The target, a group 1 truncated hemoglobin from Planctomycetia, poses a problem of mixed chemistry. Its site combines aromatic and aliphatic side chains with charged groups and stretches of polar backbone, so an antibody Fv has to cover oily surface while accommodating groups that would otherwise face water.

Target sequence: MSDDSQVLFDRLGGTAAVAAIVQEMYARVLEDPELAPFFEGVSMERLRTMQFHFLASAFDGPAEYSGADLTRIHAGRGITAVHFAKFCGHFADAMEDYGASKRDVDDALGRLALYKDKITGDANVDG

Starting Fv: VH: QVQLVQSGAEVKKPGSSVKVSCKASGGSFSNLELHWVRQAPGQGLEWMGGIILSEDRIDYNQRFKGRVTITADESTSTAYMELSSLRSEDTAVYYCARFEINQFVPTYSVYWGQGTLVTVSS VL: DIVMTQTPLSLSVTPGQPASISCRSSQSPALLFGYDWLHWYLQKPGQSPQLLIYFASKRASGVPDRFSGSGSGTDFTLKISRVEAEDVGVYYCMQDNYYPFTFGQGTKLEIK

Predicted starting complex, target first:
């Protein structure tokens, strides 16, 4: 059982576990006919690398996120709230497969929810 | 230090095949990500395909319609690109390029071979 | 395929003067929580390409600080603050977020 004083990144199992969770999550996403079209032609190894860097930062891990502006790179791509929810569902399932507690899954999804409006294009202020 | 050494220049007839080698040193071969890029005389750079050993993955540019085969031999630390059914427009310098992308630290480096001239003439 | 369009295709610069090269992609070379997978290369006469800038704005190892990259979305710029004789060659932008990987047409930089 994880120590409550640990950051979320470490409670999920650190670098190796988070990398494995990312890999499993995108395997599930690519099998989802509602999400898979967004990834047509994408270099999935590069996308998983960037997803790891983002999650490591969002979960208080050892990396600083220095990637592109999320609002700008998602503008006009047609990602809806339903798509975002399905993505989060696959992420939750992947975390559970790797032994994450319900509390840690809820914590992780809560942090990702802060980015929903930037990803769906509903953000009016970067906040 | 990462280094890539390619096989020497070749002259080929239309309809034949060419196989270019790229020997990698100075890095882990099991983590090899290596791509092939060609450049026709006086022209720009064109990606042909690549191999990522850790992902057990090979991708090809569809413009070549299955004429390109990329392989790697771990025992000799050598990657190969074979282009079949050669045409005169395949005359180009062929480069191998090793991409070094760390999954956990946001770093990006690319190392190029010296290039291999393949001339296709009747 | 992601089309990478460079302007200008040729540039003649007096030594010590600045130079600027633009690259426009037909689709953003970034997706989700990622960097711009937009890179700049220099191919000096008779040489293999060499990486100058990666992730739109980060200088590769050993690249002088007179080289800088900027931009986001679909519009990217390479700048050379003071052109030197050793900077001659052809400059390419390149994206590797989407297969097939694609290069711009190239911008030939000459000293006048």
């Amino acid at each position: 059982m994880s120590d409550d004083s640990q950051v979320l990144f470490d409670r999920l199992g650190g670098t190796a576990a988070v990398a494995a969770i990312v890999q499993e999550m995108y395997a599930r996403v690519l099998e989802d006919p509602e999400l898979a079209p967004f990834f047509e032609g994408v270099s999935m190894e590069r996308l998983r690398t960037m997803q790891f860097h983002f999650l490591a930062s969002a979960f208080d891990g050892p990396a600083e996120y220095s990637g592109a502006d999320l609002t700008r790179i998602h503008a006009g791509r047609g990602i809806t709230a339903v798509h975002f929810a399905k993505f989060c569902g696959h992420f939750a399932d992947a975390m559970e497969d790797y032994g994450a507690s319900k509390r840690d899954v809820d914590d992780a999804l809560g942090r990702l929810a802060l980015y929903k409006d930037k990803i769906t294009g509903d953000a009016n202020v970067d906040g | 230090q990462v280094q890539l050494v390619q096989s020497g220049a070749e002259v080929k007839k239309p309809g034949s095949s060419v196989k270019v080698s790229c020997k990698a040193s100075g890095g882990s071969f099991s983590n090899l990500e290596l791509h092939w890029v060609r450049q026709a005389p006086g022209q720009g750079l064109e990606w042909m395909g690549g191999i990522i050993l850790s992902e057990d993955r090979i991708d090809y540019n569809q413009r070549f319609k299955g004429r390109v085969t990329i392989t790697a031999d771990e025992s000799t630390s050598t990657a190969y690109m074979e282009l079949s059914s050669l045409r005169s427009e395949d005359t180009a310098v062929y480069y191998c390029a090793r991409f070094e992308i760390n999954q956990f630290v946001p770093t990006y480096s690319v190392y190029w071979g010296q290039g291999t001239l393949v001339t296709v003439s009747s | 395929d992601i089309v990478m369009t460079q302007t200008p295709l040729s540039l003649s610069v007096t030594p010590g003067q600045p130079a600027s090269i633009s690259c426009r992609s037909s689709q953003s070379p970034a997706l989700l929580f990622g960097y711009d997978w937009l890179h700049w290369y220099l191919q000096k006469p008779g040489q293999s390409p060499q990486l100058l800038i990666y992730f739109a704005s980060k200088r590769a190892s050993g690249v002088p600080d007179r080289f800088s990259g900027s931009g986001s979305g679909t519009d990217f710029t390479l700048k050379i603050s003071r052109v030197e004789a050793e900077d001659v060659g052809v400059y390419y932008c390149m994206q590797d977020n989407y297969y097939p990987f694609t290069f711009g047409q190239g911008t030939k930089l000459e000293i006048k």

The structures here are models, and every effect on binding is computed rather than measured. Binder residues carry H: for the heavy chain or L: for the light chain, and numbering is sequential along each chain. Target residues have no prefix, so H53 is a target histidine.

## Candidate 1

All told, the H:N102D and L:F33L variant is predicted to bind about as well as its parent, the starting Fv. In CDR-L1, L:F33 nestles among Q51, F54, L70, F87 and I119. Leucine reaches all but F87, suggesting that a smaller hydrophobe can serve here. Position H:102 in CDR-H3 only grazes T49 and H53, whether amide or acid. Elsewhere, L:G34 gains a backbone hydrogen bond to Y65, and H:I101 slips off R46. Neither replacement is kept.

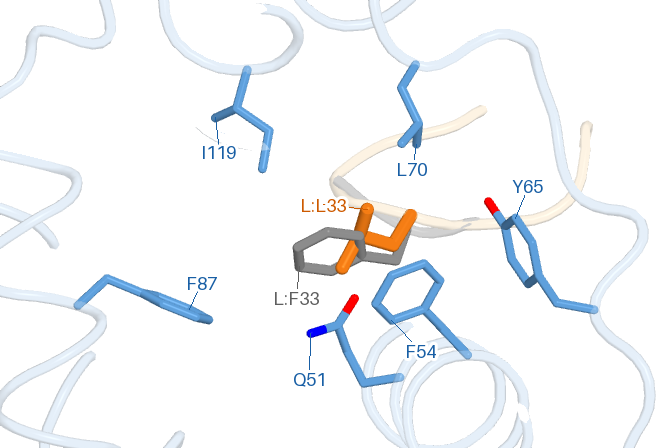
L:F33L is shown among Q51, F54, L70, F87 and I119, with the old side chain gray, the new one orange and target residues blue. Here and below, any dashes link polar atoms that lie close in one sampled model; the description keeps to bonds found in a majority of the models.

## Candidate 2

Binding after L:S28E and L:Y99T is predicted to be weaker. In CDR-L1, L:28 exchanges a backbone hydrogen bond to R77 for a salt bridge with R72. In CDR-L3, threonine keeps the backbone pairing with G41 and adds another hydrogen bond to it, but loses the tyrosine's packing against S43. The new polar contacts apparently fail to repay the losses, though either replacement could be responsible. The parent stays.

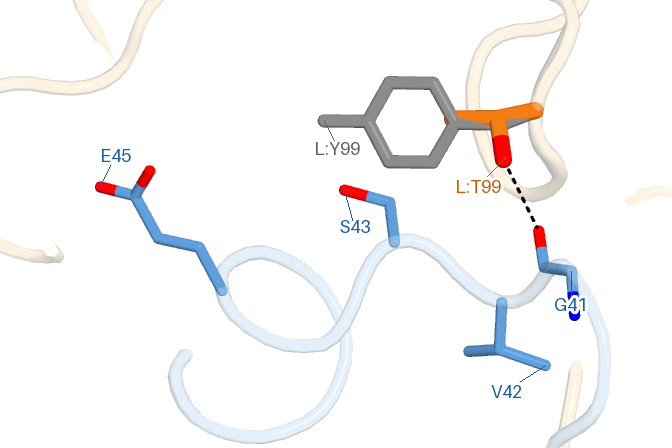
L:Y99T is shown beside G41, V42, S43 and E45.

## Candidate 3

With L:Y35W and L:D96K, affinity will probably decrease sharply. In the parent, L:Y35 of CDR-L1 lies against M50, S66 and G67 and hydrogen-bonds to S66, while L:D96 of CDR-L3 forms a salt bridge with R46. The variant cannot be placed reliably on the target, so its contacts are unknown. A lysine facing R46 is a plausible source of repulsion, but the bulk of tryptophan may also matter. Both are dropped.

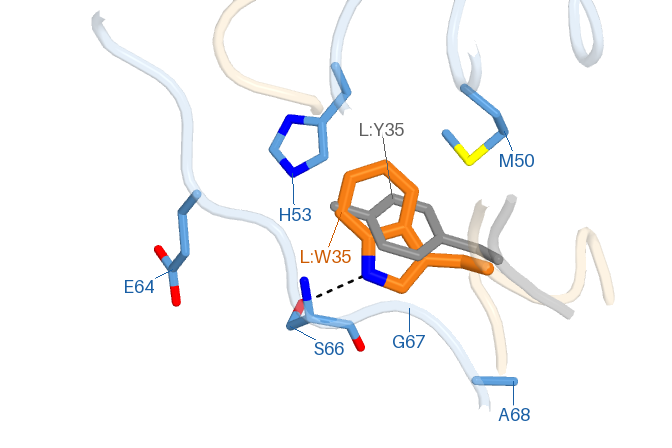
L:Y35W is shown with M50, H53, S66 and G67.

## Candidate 4

With L:Y35F and L:D96S, the binder likely ranks below the parent. Phenylalanine preserves the ring's packing and adds H53, but has no hydroxyl to offer S66. Serine retains the backbone hydrogen bond to R46 while giving up both the salt bridge and the packing there. Nearby CDR-L1 contacts shift, and L:S28 loses its bond to R77. Taking an acidic partner from R46 is a likely cost, although this pair does not isolate it. The parent is unchanged.

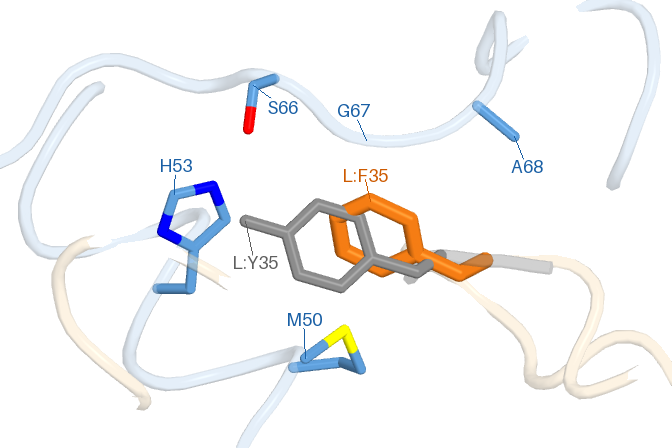
L:Y35F is shown against M50, H53, S66 and G67.

## Candidate 5

Under H:I52T and L:D36S, interaction with the target is expected to be favoured. H:I52 in CDR-H2 rests against E45, which the smaller threonine hardly reaches. Position L:36 in CDR-L1 only brushes A68 before and after, and H:Q103 loses its backbone hydrogen bond to H53. These contacts do not explain the gain. Removing an oily group beside a carboxylate, or a charge at the edge of the interface, might lower the cost of shedding water. Both replacements pass into the new parent.

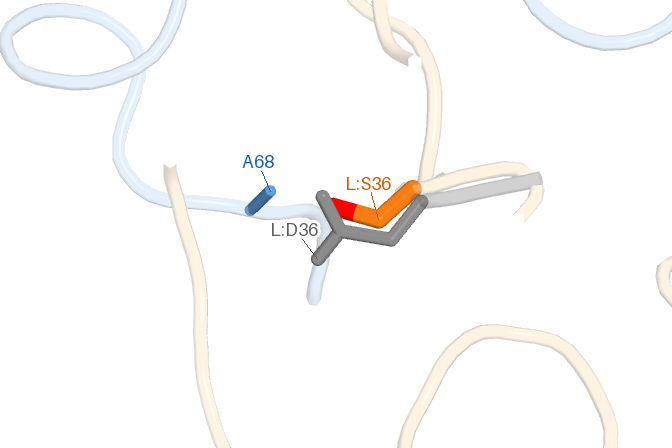
L:D36S is shown near A68.

## Candidate 6

All told, the L:N97L variant is predicted to bind more strongly. The asparagine in CDR-L3 pairs with S43 backbone to backbone. Leucine keeps that bond and adds side-chain packing against V42. L:Y99 also settles against V42, and H:Q103 regains its bond to H53. The likely benefit is nonpolar cover for a nonpolar loop residue, with the main-chain pairing undisturbed. This candidate becomes the parent.

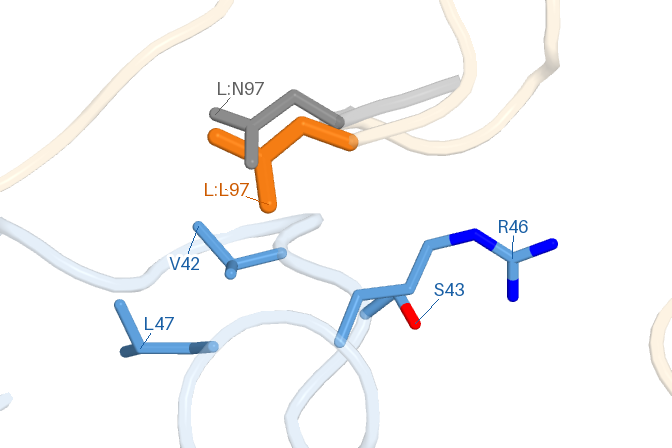
L:N97L is shown with V42, S43, R46 and L47.

## Candidate 7

Modelled binding after H:Q103N is about the same. Shortening this CDR-H3 side chain by a methylene trades the backbone hydrogen bond to H53 for a hydrogen bond to T49, a turn away on the same helix. The two arrangements seem comparable in value, and glutamine stays.

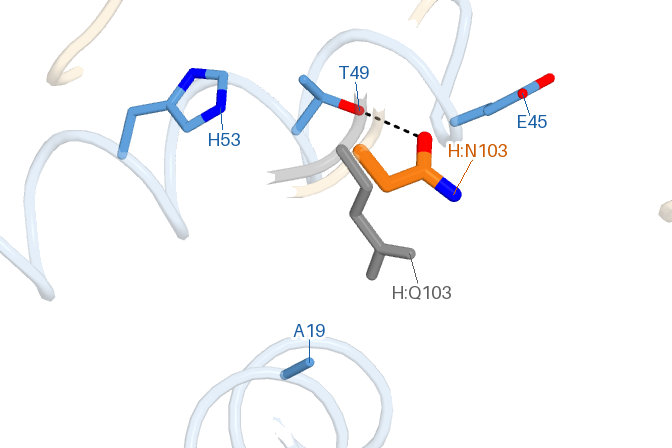
H:Q103N is shown with A19, E45, T49 and H53.

## Candidate 8

Given H:Q103E and L:L31N, affinity will probably fall steeply. The parent's L:L31, in CDR-L1, leans on F39 and R77, while H:Q103 makes its backbone bond to H53. No dependable bound arrangement emerges for the variant. A polar amide may substitute poorly for leucine against an aromatic ring, and the added CDR-H3 charge may carry its own penalty. The two effects cannot be separated, and neither replacement is retained.

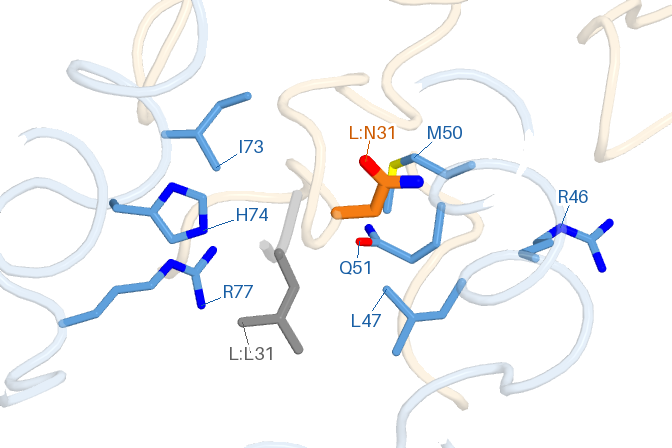
L:L31N is shown near M50, Q51, I73, H74 and R77, with the variant laid onto the parent's pose.

## Candidate 9

With H:E55D, the binder likely ranks alongside the parent. The CDR-H2 glutamate forms a salt bridge with R48, whereas the shorter aspartate loses it and sits near the like charge of E45. These contacts would suggest a penalty, yet none is evident, perhaps because water screens the charges. The parent keeps glutamate.

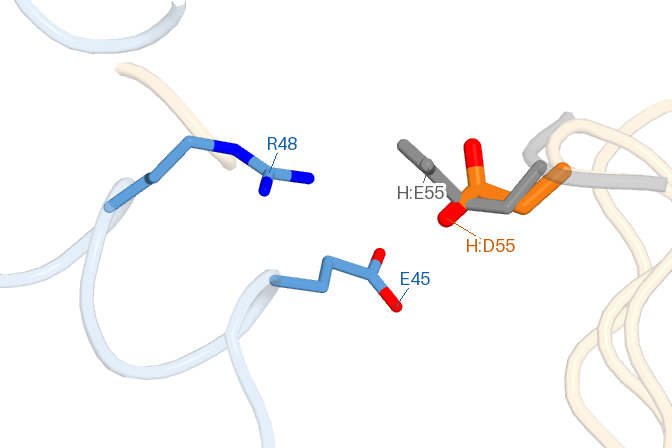
H:E55D is shown with E45 and R48.

## Candidate 10

Under L:Y35L, interaction with the target is expected to be essentially unaffected. In this parent the tyrosine lies against M50 and H53, and leucine holds only M50. The backbone hydrogen bond to H53 passes from H:Q103 to H:F104. Hydrophobic contact with M50 appears sufficient here, without a ring or hydroxyl. The replacement is not carried forward.

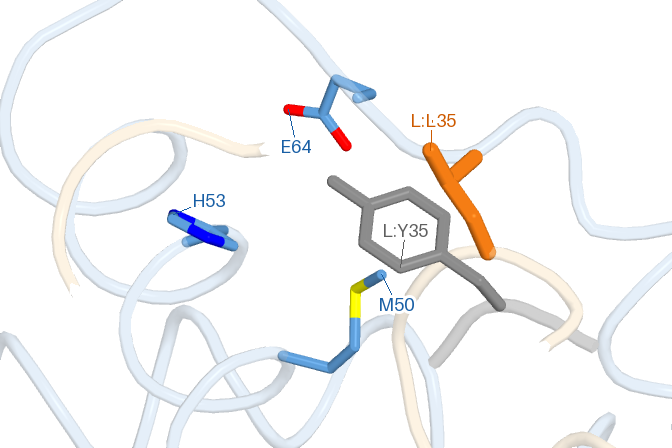
L:Y35L is shown beside M50, H53 and E64.

## Candidate 11

All told, the H:N102D and L:L32H variant is predicted to bind more weakly. L:L32 in CDR-L1 sits among Y26, F39 and F87 and makes a backbone hydrogen bond to H74. Histidine keeps the same partners, and H:102 remains peripheral, so contacts alone do not account for the loss. Since H:N102D also appears in the neutral candidate 1, suspicion falls on burying a polar imidazole in an aromatic pocket. The parent stands.

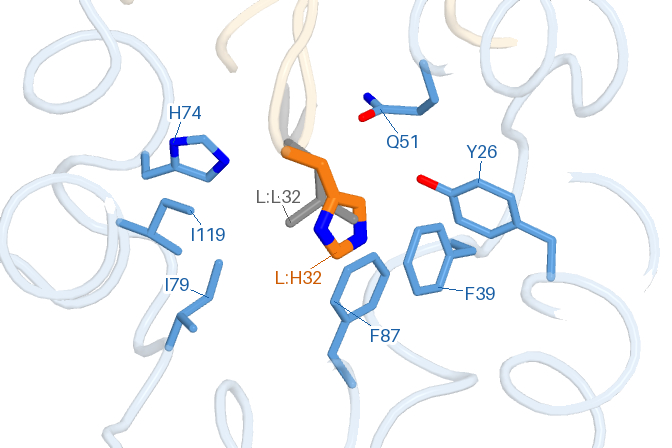
L:L32H is shown among Y26, F39, H74 and F87.

## Candidate 12

Binding after L:D96R is computed to be far weaker. Arginine still lies against R46, but the salt bridge becomes a meeting of positive charges. R46 also ends up near H:R57 and loses its packing with H:I101. This lone replacement ties a large loss to L:96. With the lysine and serine variants, it suggests that R46 needs an acid at this position. Aspartate stays.

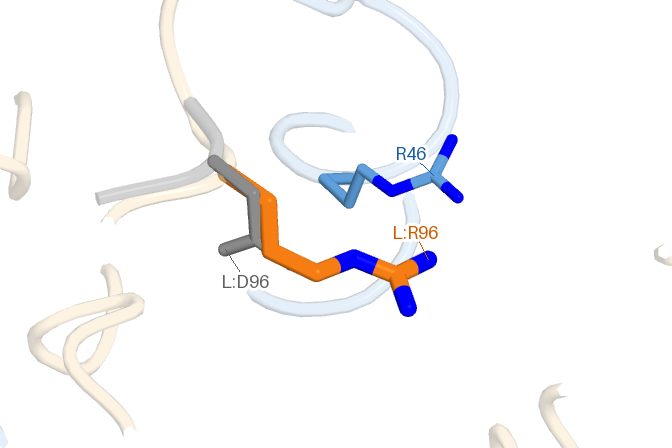
L:D96R is shown next to R46.

## Candidate 13

With L:A30W and L:Y99W, affinity will probably stay put. In CDR-L1, tryptophan reaches F39 and I79, replacing alanine's contact with I73 and its backbone bond to R77. Its neighbours give ground too, as L:L31 leaves R77 and L:L32 loses Y26 and the bond to H74. At L:99, tryptophan preserves the G41 and S43 contacts but not V42. New packing seems roughly to offset what it displaces, and neither replacement is adopted.

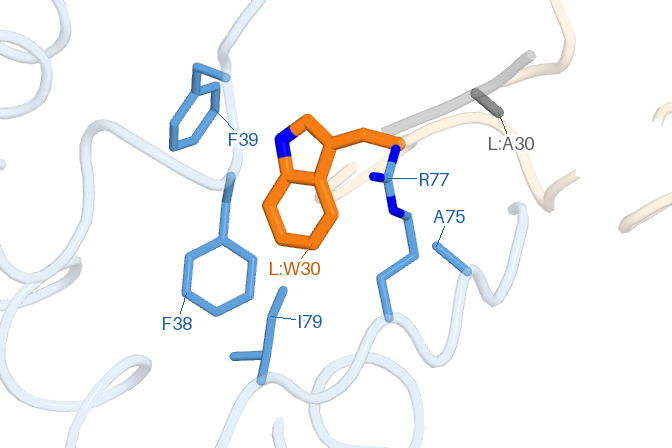
L:A30W is shown with F39, R77 and I79, with the parent laid onto the new pose.

## Candidate 14

With H:T52N and L:Y98D, the binder likely ranks far below the parent. L:Y98 in CDR-L3 covers V42 and hydrogen-bonds to R77. The variant docks differently, with aspartate against M50 and S66, hydrogen-bonded to S66 and the G67 backbone. Position H:52 goes from grazing E45 to having no consistent partner. Losing the tyrosine may undermine the original arrangement, though the heavy-chain replacement could contribute. Both are set aside.

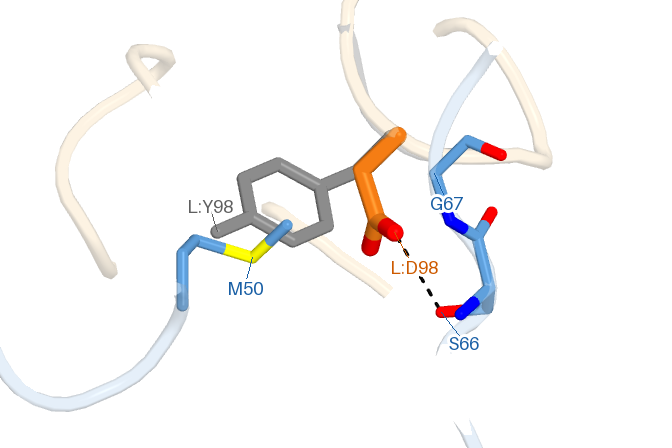
L:Y98D is shown with M50, S66 and G67, with the parent laid onto the new pose.

## Candidate 15

Under L:G34W, interaction with the target is expected to be disfavoured. The CDR-L1 glycine only skims M50, Y65 and I73, while tryptophan presses against F54, S57, Y65 and A68. The added packing does not explain the decline. Glycine may permit a loop shape or close approach that a large side chain strains, and it is retained.

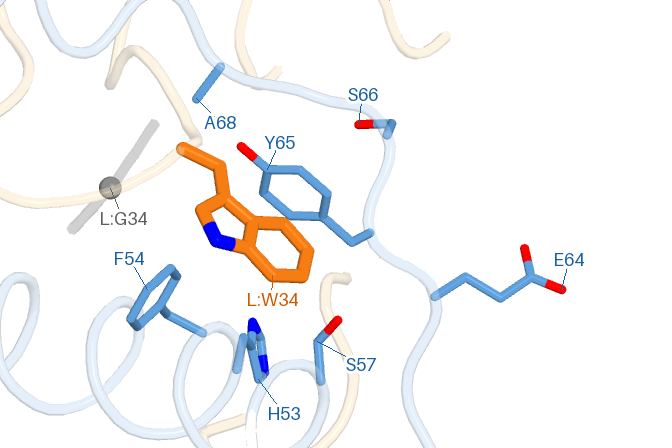
L:G34W is shown among F54, S57, Y65 and A68.

## The resulting design

The best design is candidate 6, which carries H:I52T, L:D36S and L:N97L and is predicted to bind far better than the start.

Final Fv: VH: QVQLVQSGAEVKKPGSSVKVSCKASGGSFSNLELHWVRQAPGQGLEWMGGITLSEDRIDYNQRFKGRVTITADESTSTAYMELSSLRSEDTAVYYCARFEINQFVPTYSVYWGQGTLVTVSS VL: DIVMTQTPLSLSVTPGQPASISCRSSQSPALLFGYSWLHWYLQKPGQSPQLLIYFASKRASGVPDRFSGSGSGTDFTLKISRVEAEDVGVYYCMQDLYYPFTFGQGTKLEIK

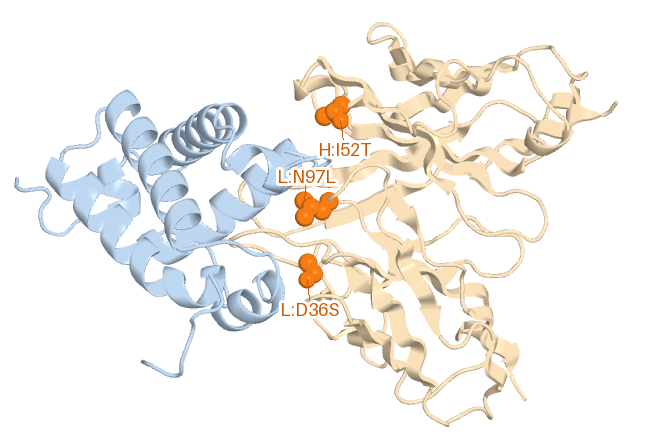
The final complex is shown with the target pale blue, the binder pale orange and the side chains that differ from the start as orange spheres.

## What this target wants

The predictions favour an interface carried largely by the light chain. In CDR-L3, they call for an acid at L:96 facing R46, which also pairs with H:E33. They favour leucine at L:97 against V42, with backbone pairing to S43 and G41 preserved, and probably tyrosine at L:98 between V42 and R77. In CDR-L1, they favour glycine at L:34 and, on evidence from paired replacements, hydrophobic side chains from L:31 to L:33. Threonine at H:52 and serine at L:36 are favoured as a pair.

There appears to be latitude for leucine at L:33 or L:35 and for shorter side chains at H:55 or H:103. The predictions argue most clearly against positive charge at L:96 and tryptophan at L:34. Less directly, they argue against polar groups at L:31 and L:32, and against an acid in place of the ring at L:98.